# Side-chain swaps in a minibinder against a Bacillales transposase

The target is a transposase family protein from Bacillales, possibly a single domain of it.

Target sequence: MFLLRFFSSHVHDWRTRKVRDLSVLGKPLFLFVRVYRYRCHNCNEVFSQTFESISPNKHQTNRYREYLYEMCIGSTIQEVSRKEKIPYTTVERIFYSVAKEKEKEHLETLESVLENNESH

Starting minibinder: QLFDENGNFGGVPVDEEELDNPDTYHIVLPSPADAPEKFRYNPRFRDLPIDVTGLTLDQVLDRLDEVRAAQ

Every structure here is predicted, and each verdict on binding comes from scoring the modelled interface, with nothing measured in the lab.

## L64K

Binder L64, in the second helix, rests against target L29. What happens when lysine takes its place?

Result: The mutant is far inferior by the score, so the starting design remains the parent sequence. The binder can no longer be placed on the target with confidence. A likely reason is the cost of burying a charge where two leucines meet.

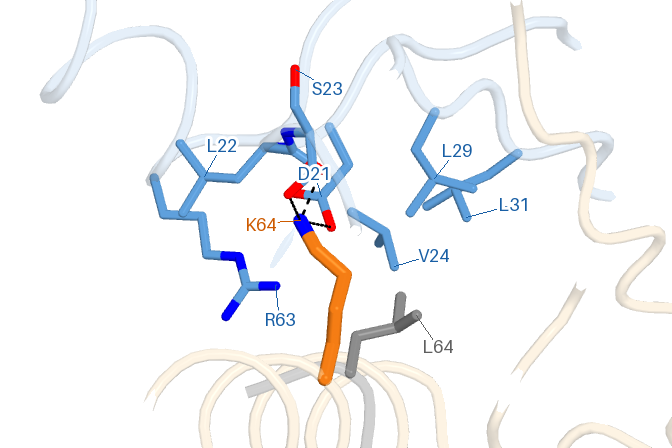
L64K among target D21, L22, S23, V24, L29, L31 and R63, with the old side chain gray, the new one orange and target residues blue. Dashes in these pictures mark polar contacts in a single prediction; the discussion ignores those that don't recur across predictions.

## V12Q

In a binder loop, V12 lies against target T16. How does the longer, polar glutamine fare here?

Result: The swap is predicted to be harmless, but is not kept. Q12 only grazes T16, and binder F9 and S31 lose contact with target F32 and R34, respectively, while binder E18 adds packing against target K18. The lost contacts seem dispensable.

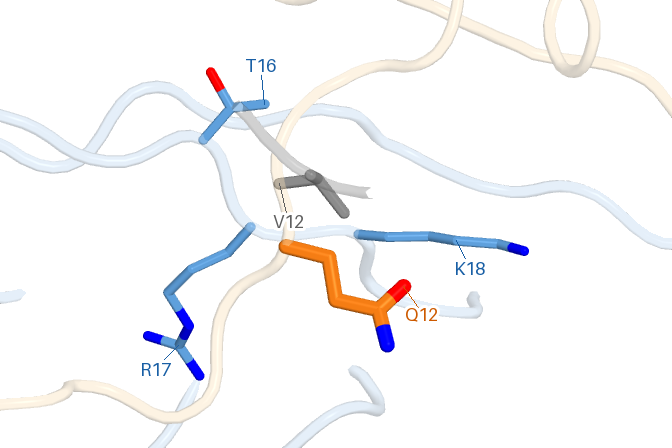
V12Q beside target T16, R17 and K18.

## D23G

Binder loop residue D23 brushes target K27 and P28. What does removing its side chain do?

Result: The score is about level, and the parent sequence stays. Glycine makes the same faint contacts, with some reshuffling elsewhere, mostly around target R34. The aspartate probably contributes little.

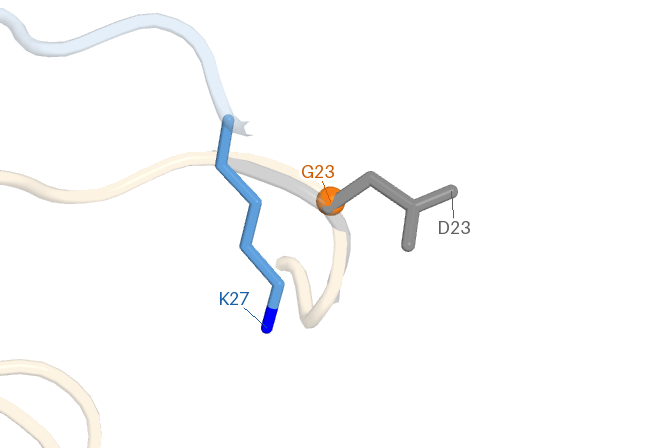
D23G next to target K27.

## P30W

P30 sits just past the binder's strand and has no consistent contact with the target. Does a bulky tryptophan change anything?

Result: This mutant is superior by the score and becomes the parent sequence. W30 lies against target R34, while binder S31 and D34 give up their contacts with that arginine. Binder L29 gains a backbone hydrogen bond to R34, and binder S31 and A33 engage target Y36.

Tryptophan's broad ring is a good partner for arginine. Removing proline may also help the backbone pair further along the target's strand, and this mutant cannot separate the two effects.

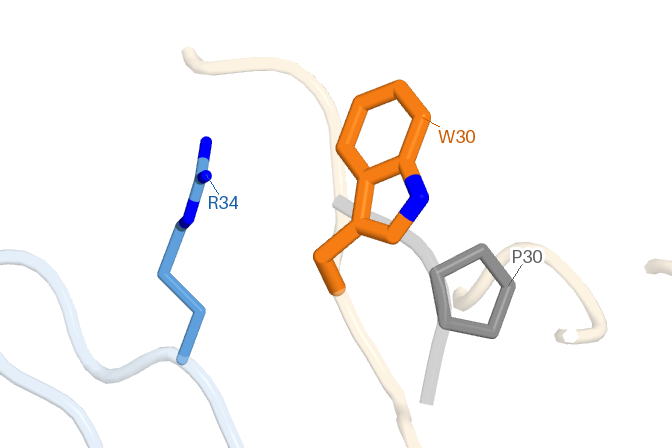
P30W with target R34.

## Q71L

The binder's last residue, Q71, skims target L25. How does a leucine do beside that leucine?

Result: The change is predicted to be harmless and is left behind. L71 does settle against L25, but binder V67 loses its hold on target V24 and L25. One hydrophobic contact appears to replace another.

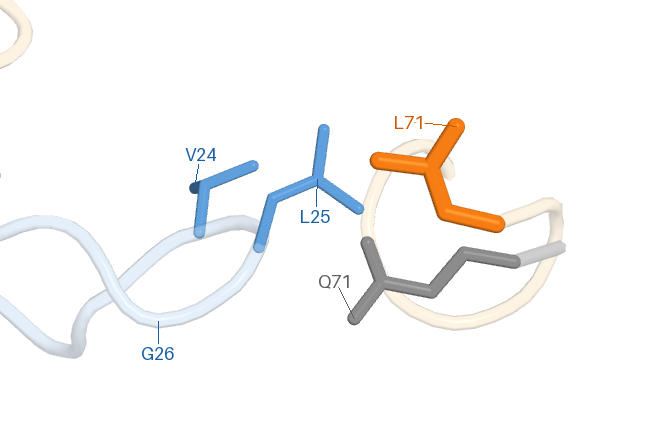
Q71L near target V24, L25 and G26.

## I27Q

In the binder's strand, I27 nestles against target L29 and L31 and forms backbone hydrogen bonds with target F30 and F32. What if it becomes glutamine?

Result: By the score, little changes, and the parent sequence keeps isoleucine. The pose shifts, however. Q27 touches F32 without the old hydrogen bonds, and binder Y25 moves from target V24, L25 and K27 onto P28 and F30. The new arrangement may compensate, so a similar score need not mean a similar interface.

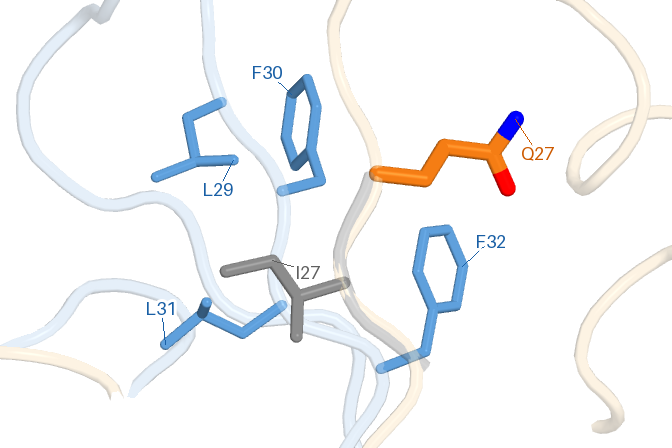
I27Q alongside target L29, F30, L31 and F32.

## E37I

Binder E37, in a loop, leans on target L3. Does it matter if this acid becomes a hydrophobic isoleucine?

Result: The mutant roughly ties with the parent sequence and is set aside. I37 touches L3 too, suggesting that either side chain supplies enough hydrocarbon for this contact.

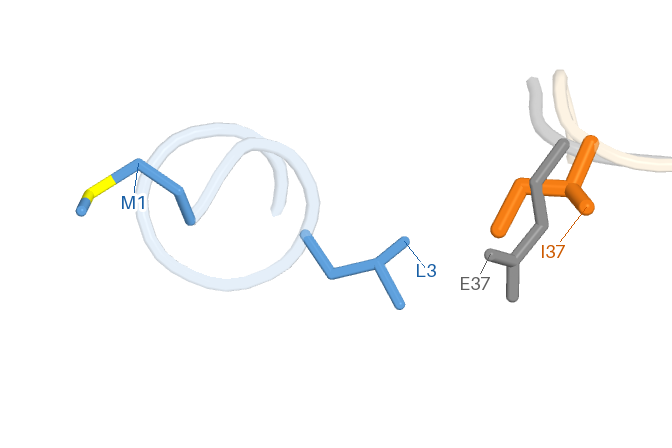
E37I with target M1 and L3.

## F9T

Binder loop residue F9 contacts target T16, F32 and R34, with a backbone hydrogen bond to T16. What follows from trading its ring for a small threonine?

Result: The trade is predicted to be harmless, though it is not adopted. T9 loses those contacts and only just reaches target W14. This position apparently matters less than its contacts suggest.

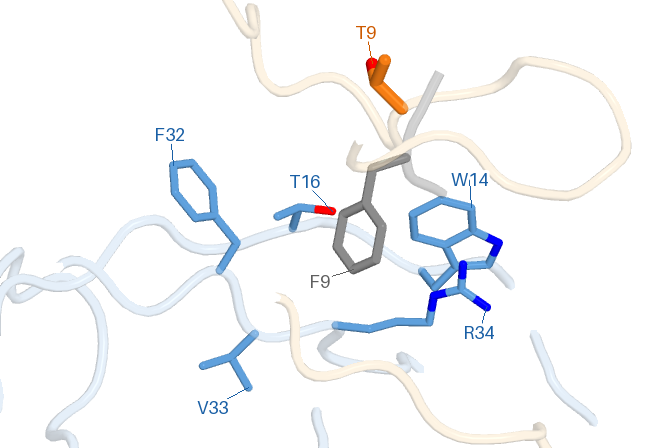
F9T amid target W14, T16, F32, V33 and R34.

## V28R

From the binder's strand, V28 presses on target F32. How does a long, charged arginine compare?

Result: It is neither superior nor inferior by the score, so valine stays. R28 hardly meets F32, and binder V67 slips off target V24 and L25. Strand pairing runs through the backbone, which may leave this side chain free to vary.

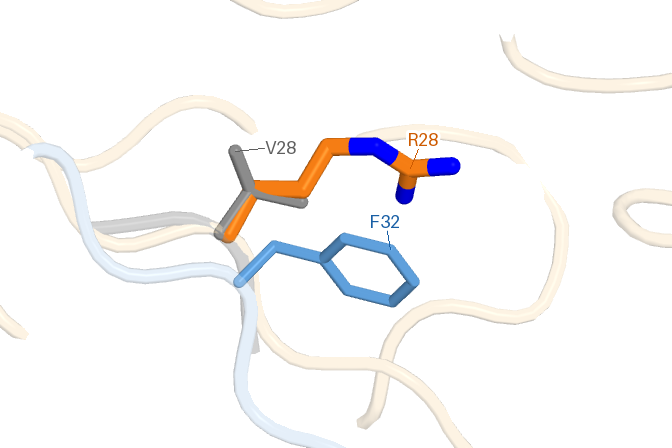
V28R beside target F32.

## P32S

Binder P32 makes glancing contact with target Y36 from the loop after the strand. What does a more flexible serine do?

Result: The swap is predicted to be helpful and joins P30W in the parent sequence. S32 still only brushes Y36, but neighbouring A33 now reaches target V11, while binder R68 loses contact with target V24. Releasing proline's backbone constraint may let the loop settle more comfortably.

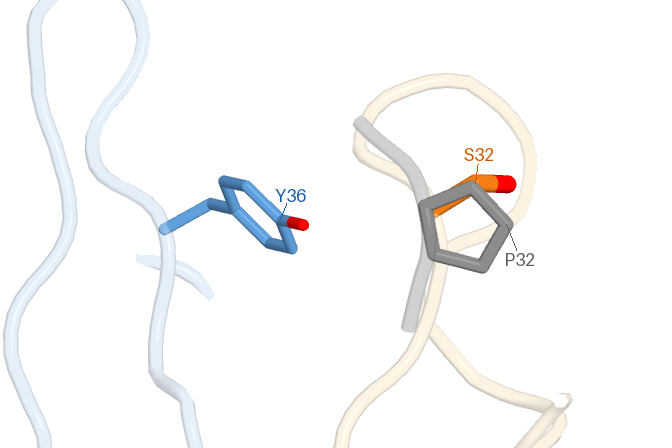
P32S near target Y36.

## L29H

Binder strand residue L29 sits against target V33, and its backbone pairs with target F32 and R34. How does histidine behave in this spot?

Result: Histidine is predicted to be very harmful and is rejected. H29 keeps the bond to F32 but loses both the R34 bond and the V33 contact. Binder A33 also loses its hydrogen bond to target Y38, although binder Q71 gains one to target L25. The polar ring probably fits this hydrophobic site poorly, loosening the strand's end and the following loop.

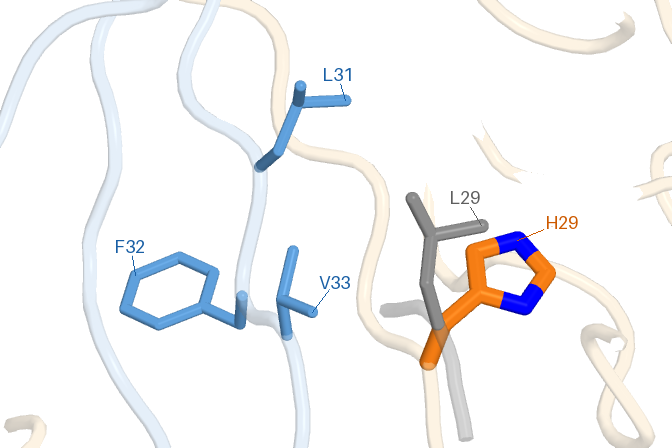
L29H with target L31, F32 and V33.

## T24F

Just before the binder's strand, T24 touches target P28 and F30. Does an aromatic ring make a difference?

Result: The score hardly moves, and threonine is retained. F24 touches the same pair, and binder F39 picks up a contact with target V33. The extra bulk seems to be accommodated without adding much.

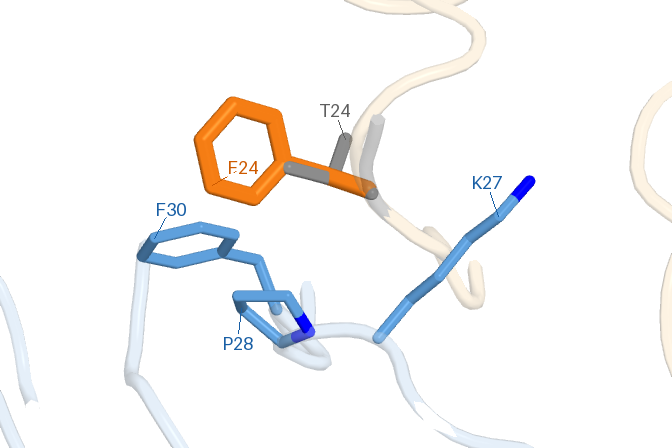
T24F by target K27, P28 and F30.

## P36I

Binder loop residue P36 tucks against target F6 and Y36, with a backbone hydrogen bond to target Q49. What happens with isoleucine instead?

Result: The mutant is inferior by the score, so proline remains. I36 finds no lasting contact, and binder A33 parts from target V11. This proline's compact, rigid ring probably holds the loop in a shape that suits the target.

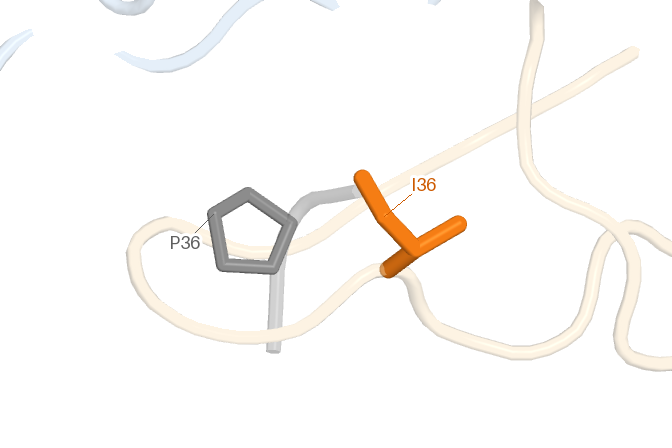
P36I, with the old binder laid onto the new pose and no target residues drawn.

## S32R

Binder S32 lightly touches target Y36. What does arginine bring to this position?

Result: Predicted to be harmless, the swap offers no gain and is dropped. R32 grazes Y36 just as serine does. That two such different residues fare alike suggests the earlier benefit comes from removing proline.

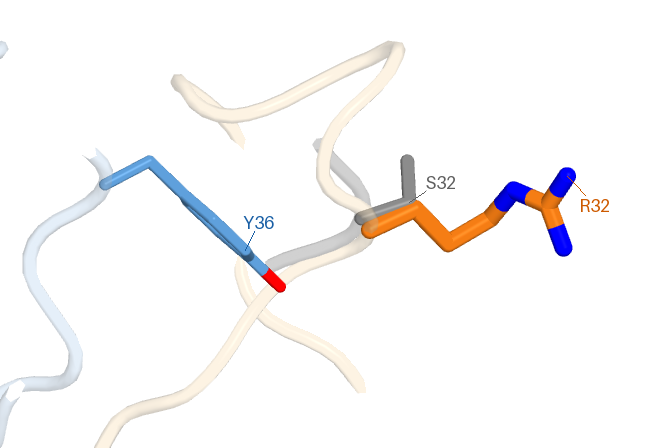
S32R next to target Y36.

## D62P

D62 lies within the binder's second helix and makes no regular contact with the target. How does the design respond to proline here?

Result: By the score, this mutant is far inferior, and it is discarded. P62 just brushes target R63, and the small contact gains elsewhere do not explain the drop. Proline cannot donate a helical backbone hydrogen bond, so it likely disturbs the helix that presents binder L61, L64 and D65 to the target.

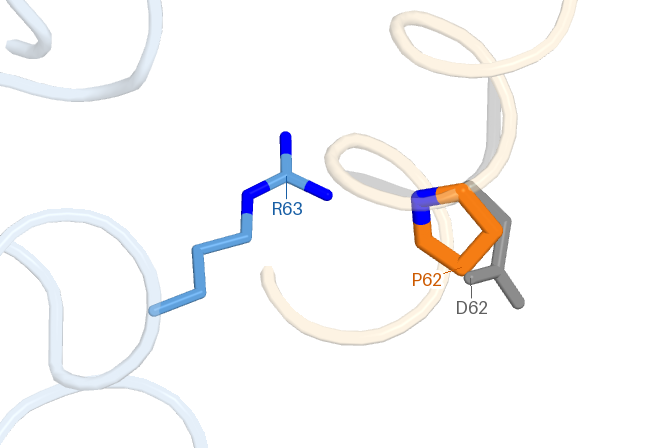
D62P near target R63.

## F45N

Binder loop residue F45 has no settled partner on the target. What comes of swapping it for a small, polar asparagine?

Result: Asparagine is predicted to be helpful, and F45N enters the parent sequence. N45 has no settled partner either, and binder Y25 loses its contact with target L29, so the contacts do not account for the gain. An effect on the binder's own fold is possible.

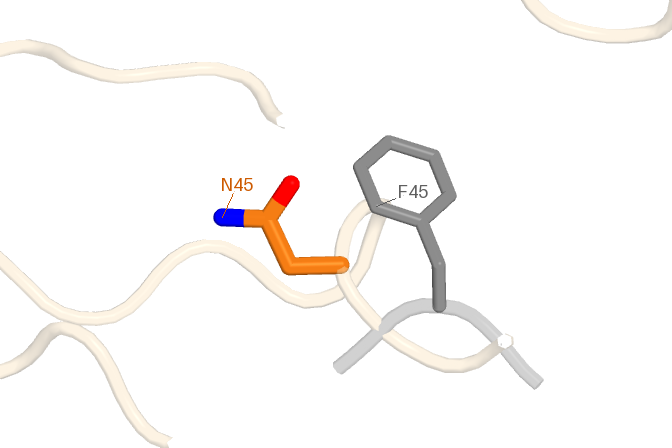
F45N, with no target residue close enough to draw.

## D34H

Binder D34, whose salt bridge to target R34 disappears with P30W, now skims target F6. Does histidine alter the picture?

Result: The two versions score about equally, and aspartate stays. H34 makes the same slight contact, so the negative charge appears unnecessary in this parent sequence.

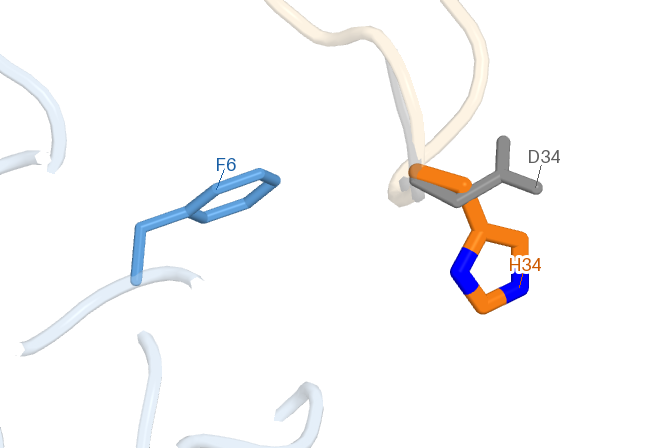
D34H beside target F6.

## A33E

Binder A33 fits against target V11 and Y36 and makes backbone hydrogen bonds to target Y36 and Y38. What about a larger, charged glutamate?

Result: Glutamate is predicted to be harmless but is not carried forward. E33 keeps all these contacts except the Y38 bond, while binder E18 comes away from target F32. The remaining contacts seem enough to hold the loop.

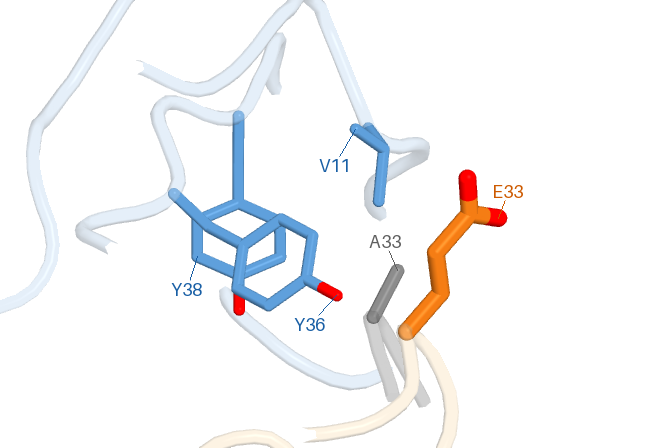
A33E with target V11, Y36 and Y38.

## N6Y

N6, in a loop near the binder's N-terminus, has no persistent contact with the target. What does tyrosine do there?

Result: The score is essentially unchanged, and the parent sequence stands. Y6 also finds no stable partner, probably because this position lies outside the interface.

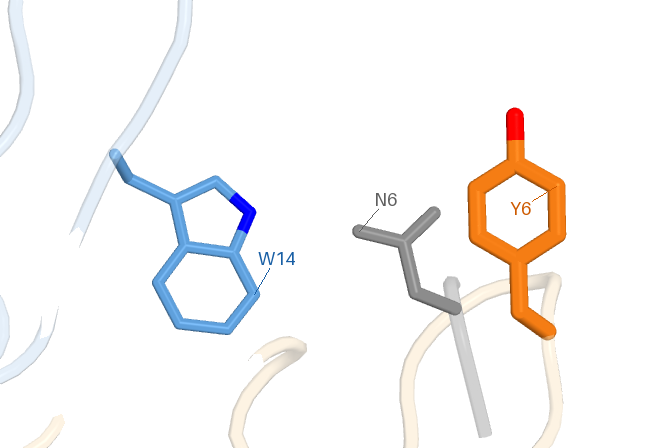
N6Y with target W14.

## The best design

The best design carries P30W, P32S and F45N. It is far superior to the start by the score, and its interface is predicted with confidence.

Final sequence: QLFDENGNFGGVPVDEEELDNPDTYHIVLWSSADAPEKFRYNPRNRDLPIDVTGLTLDQVLDRLDEVRAAQ

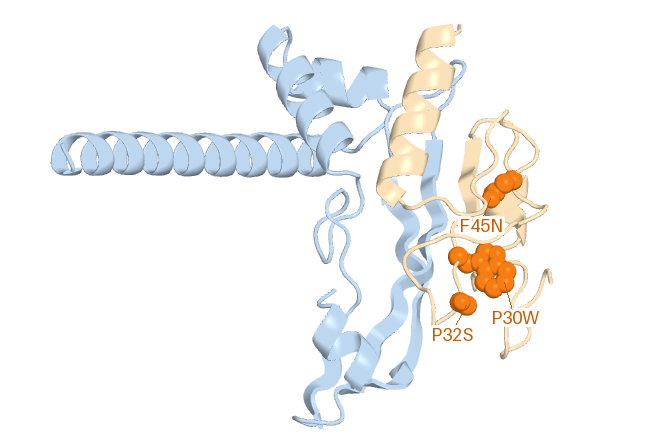
The final complex, with the target pale blue, the binder pale orange and the side chains that differ from the start as orange spheres.

## What this target wants from a binder

The predictions favor a binder strand that pairs with the target's backbone from P28 to R34, using binder Y25, I27 and L29. Leucine suits position 29, against target L31 and V33, far better than histidine. Position 28 tolerates arginine, while glutamine at 27 scores similarly but shifts the pose.

Beyond the strand, they favor tryptophan at binder position 30 against target R34, serine or arginine over proline at 32, and proline at 36 against target F6 and Y36.

In the second helix, the favored design has hydrophobic side chains at binder L57, against target F51 and I54, and at binder L64, against target L29. Binder D65 and R68 form salt bridges with target R63 and D21, respectively. Of these four positions, only 64 is probed by a swap. Away from the interface, asparagine is preferred to phenylalanine at binder position 45, for unclear reasons.

Extra hydrophobic character at binder positions 6, 24, 37 and 71 brings no predicted gain. The changes to avoid are a charge such as lysine at 64, a polar ring at 29, a proline in the middle of the second helix, and isoleucine in place of the loop proline at 36.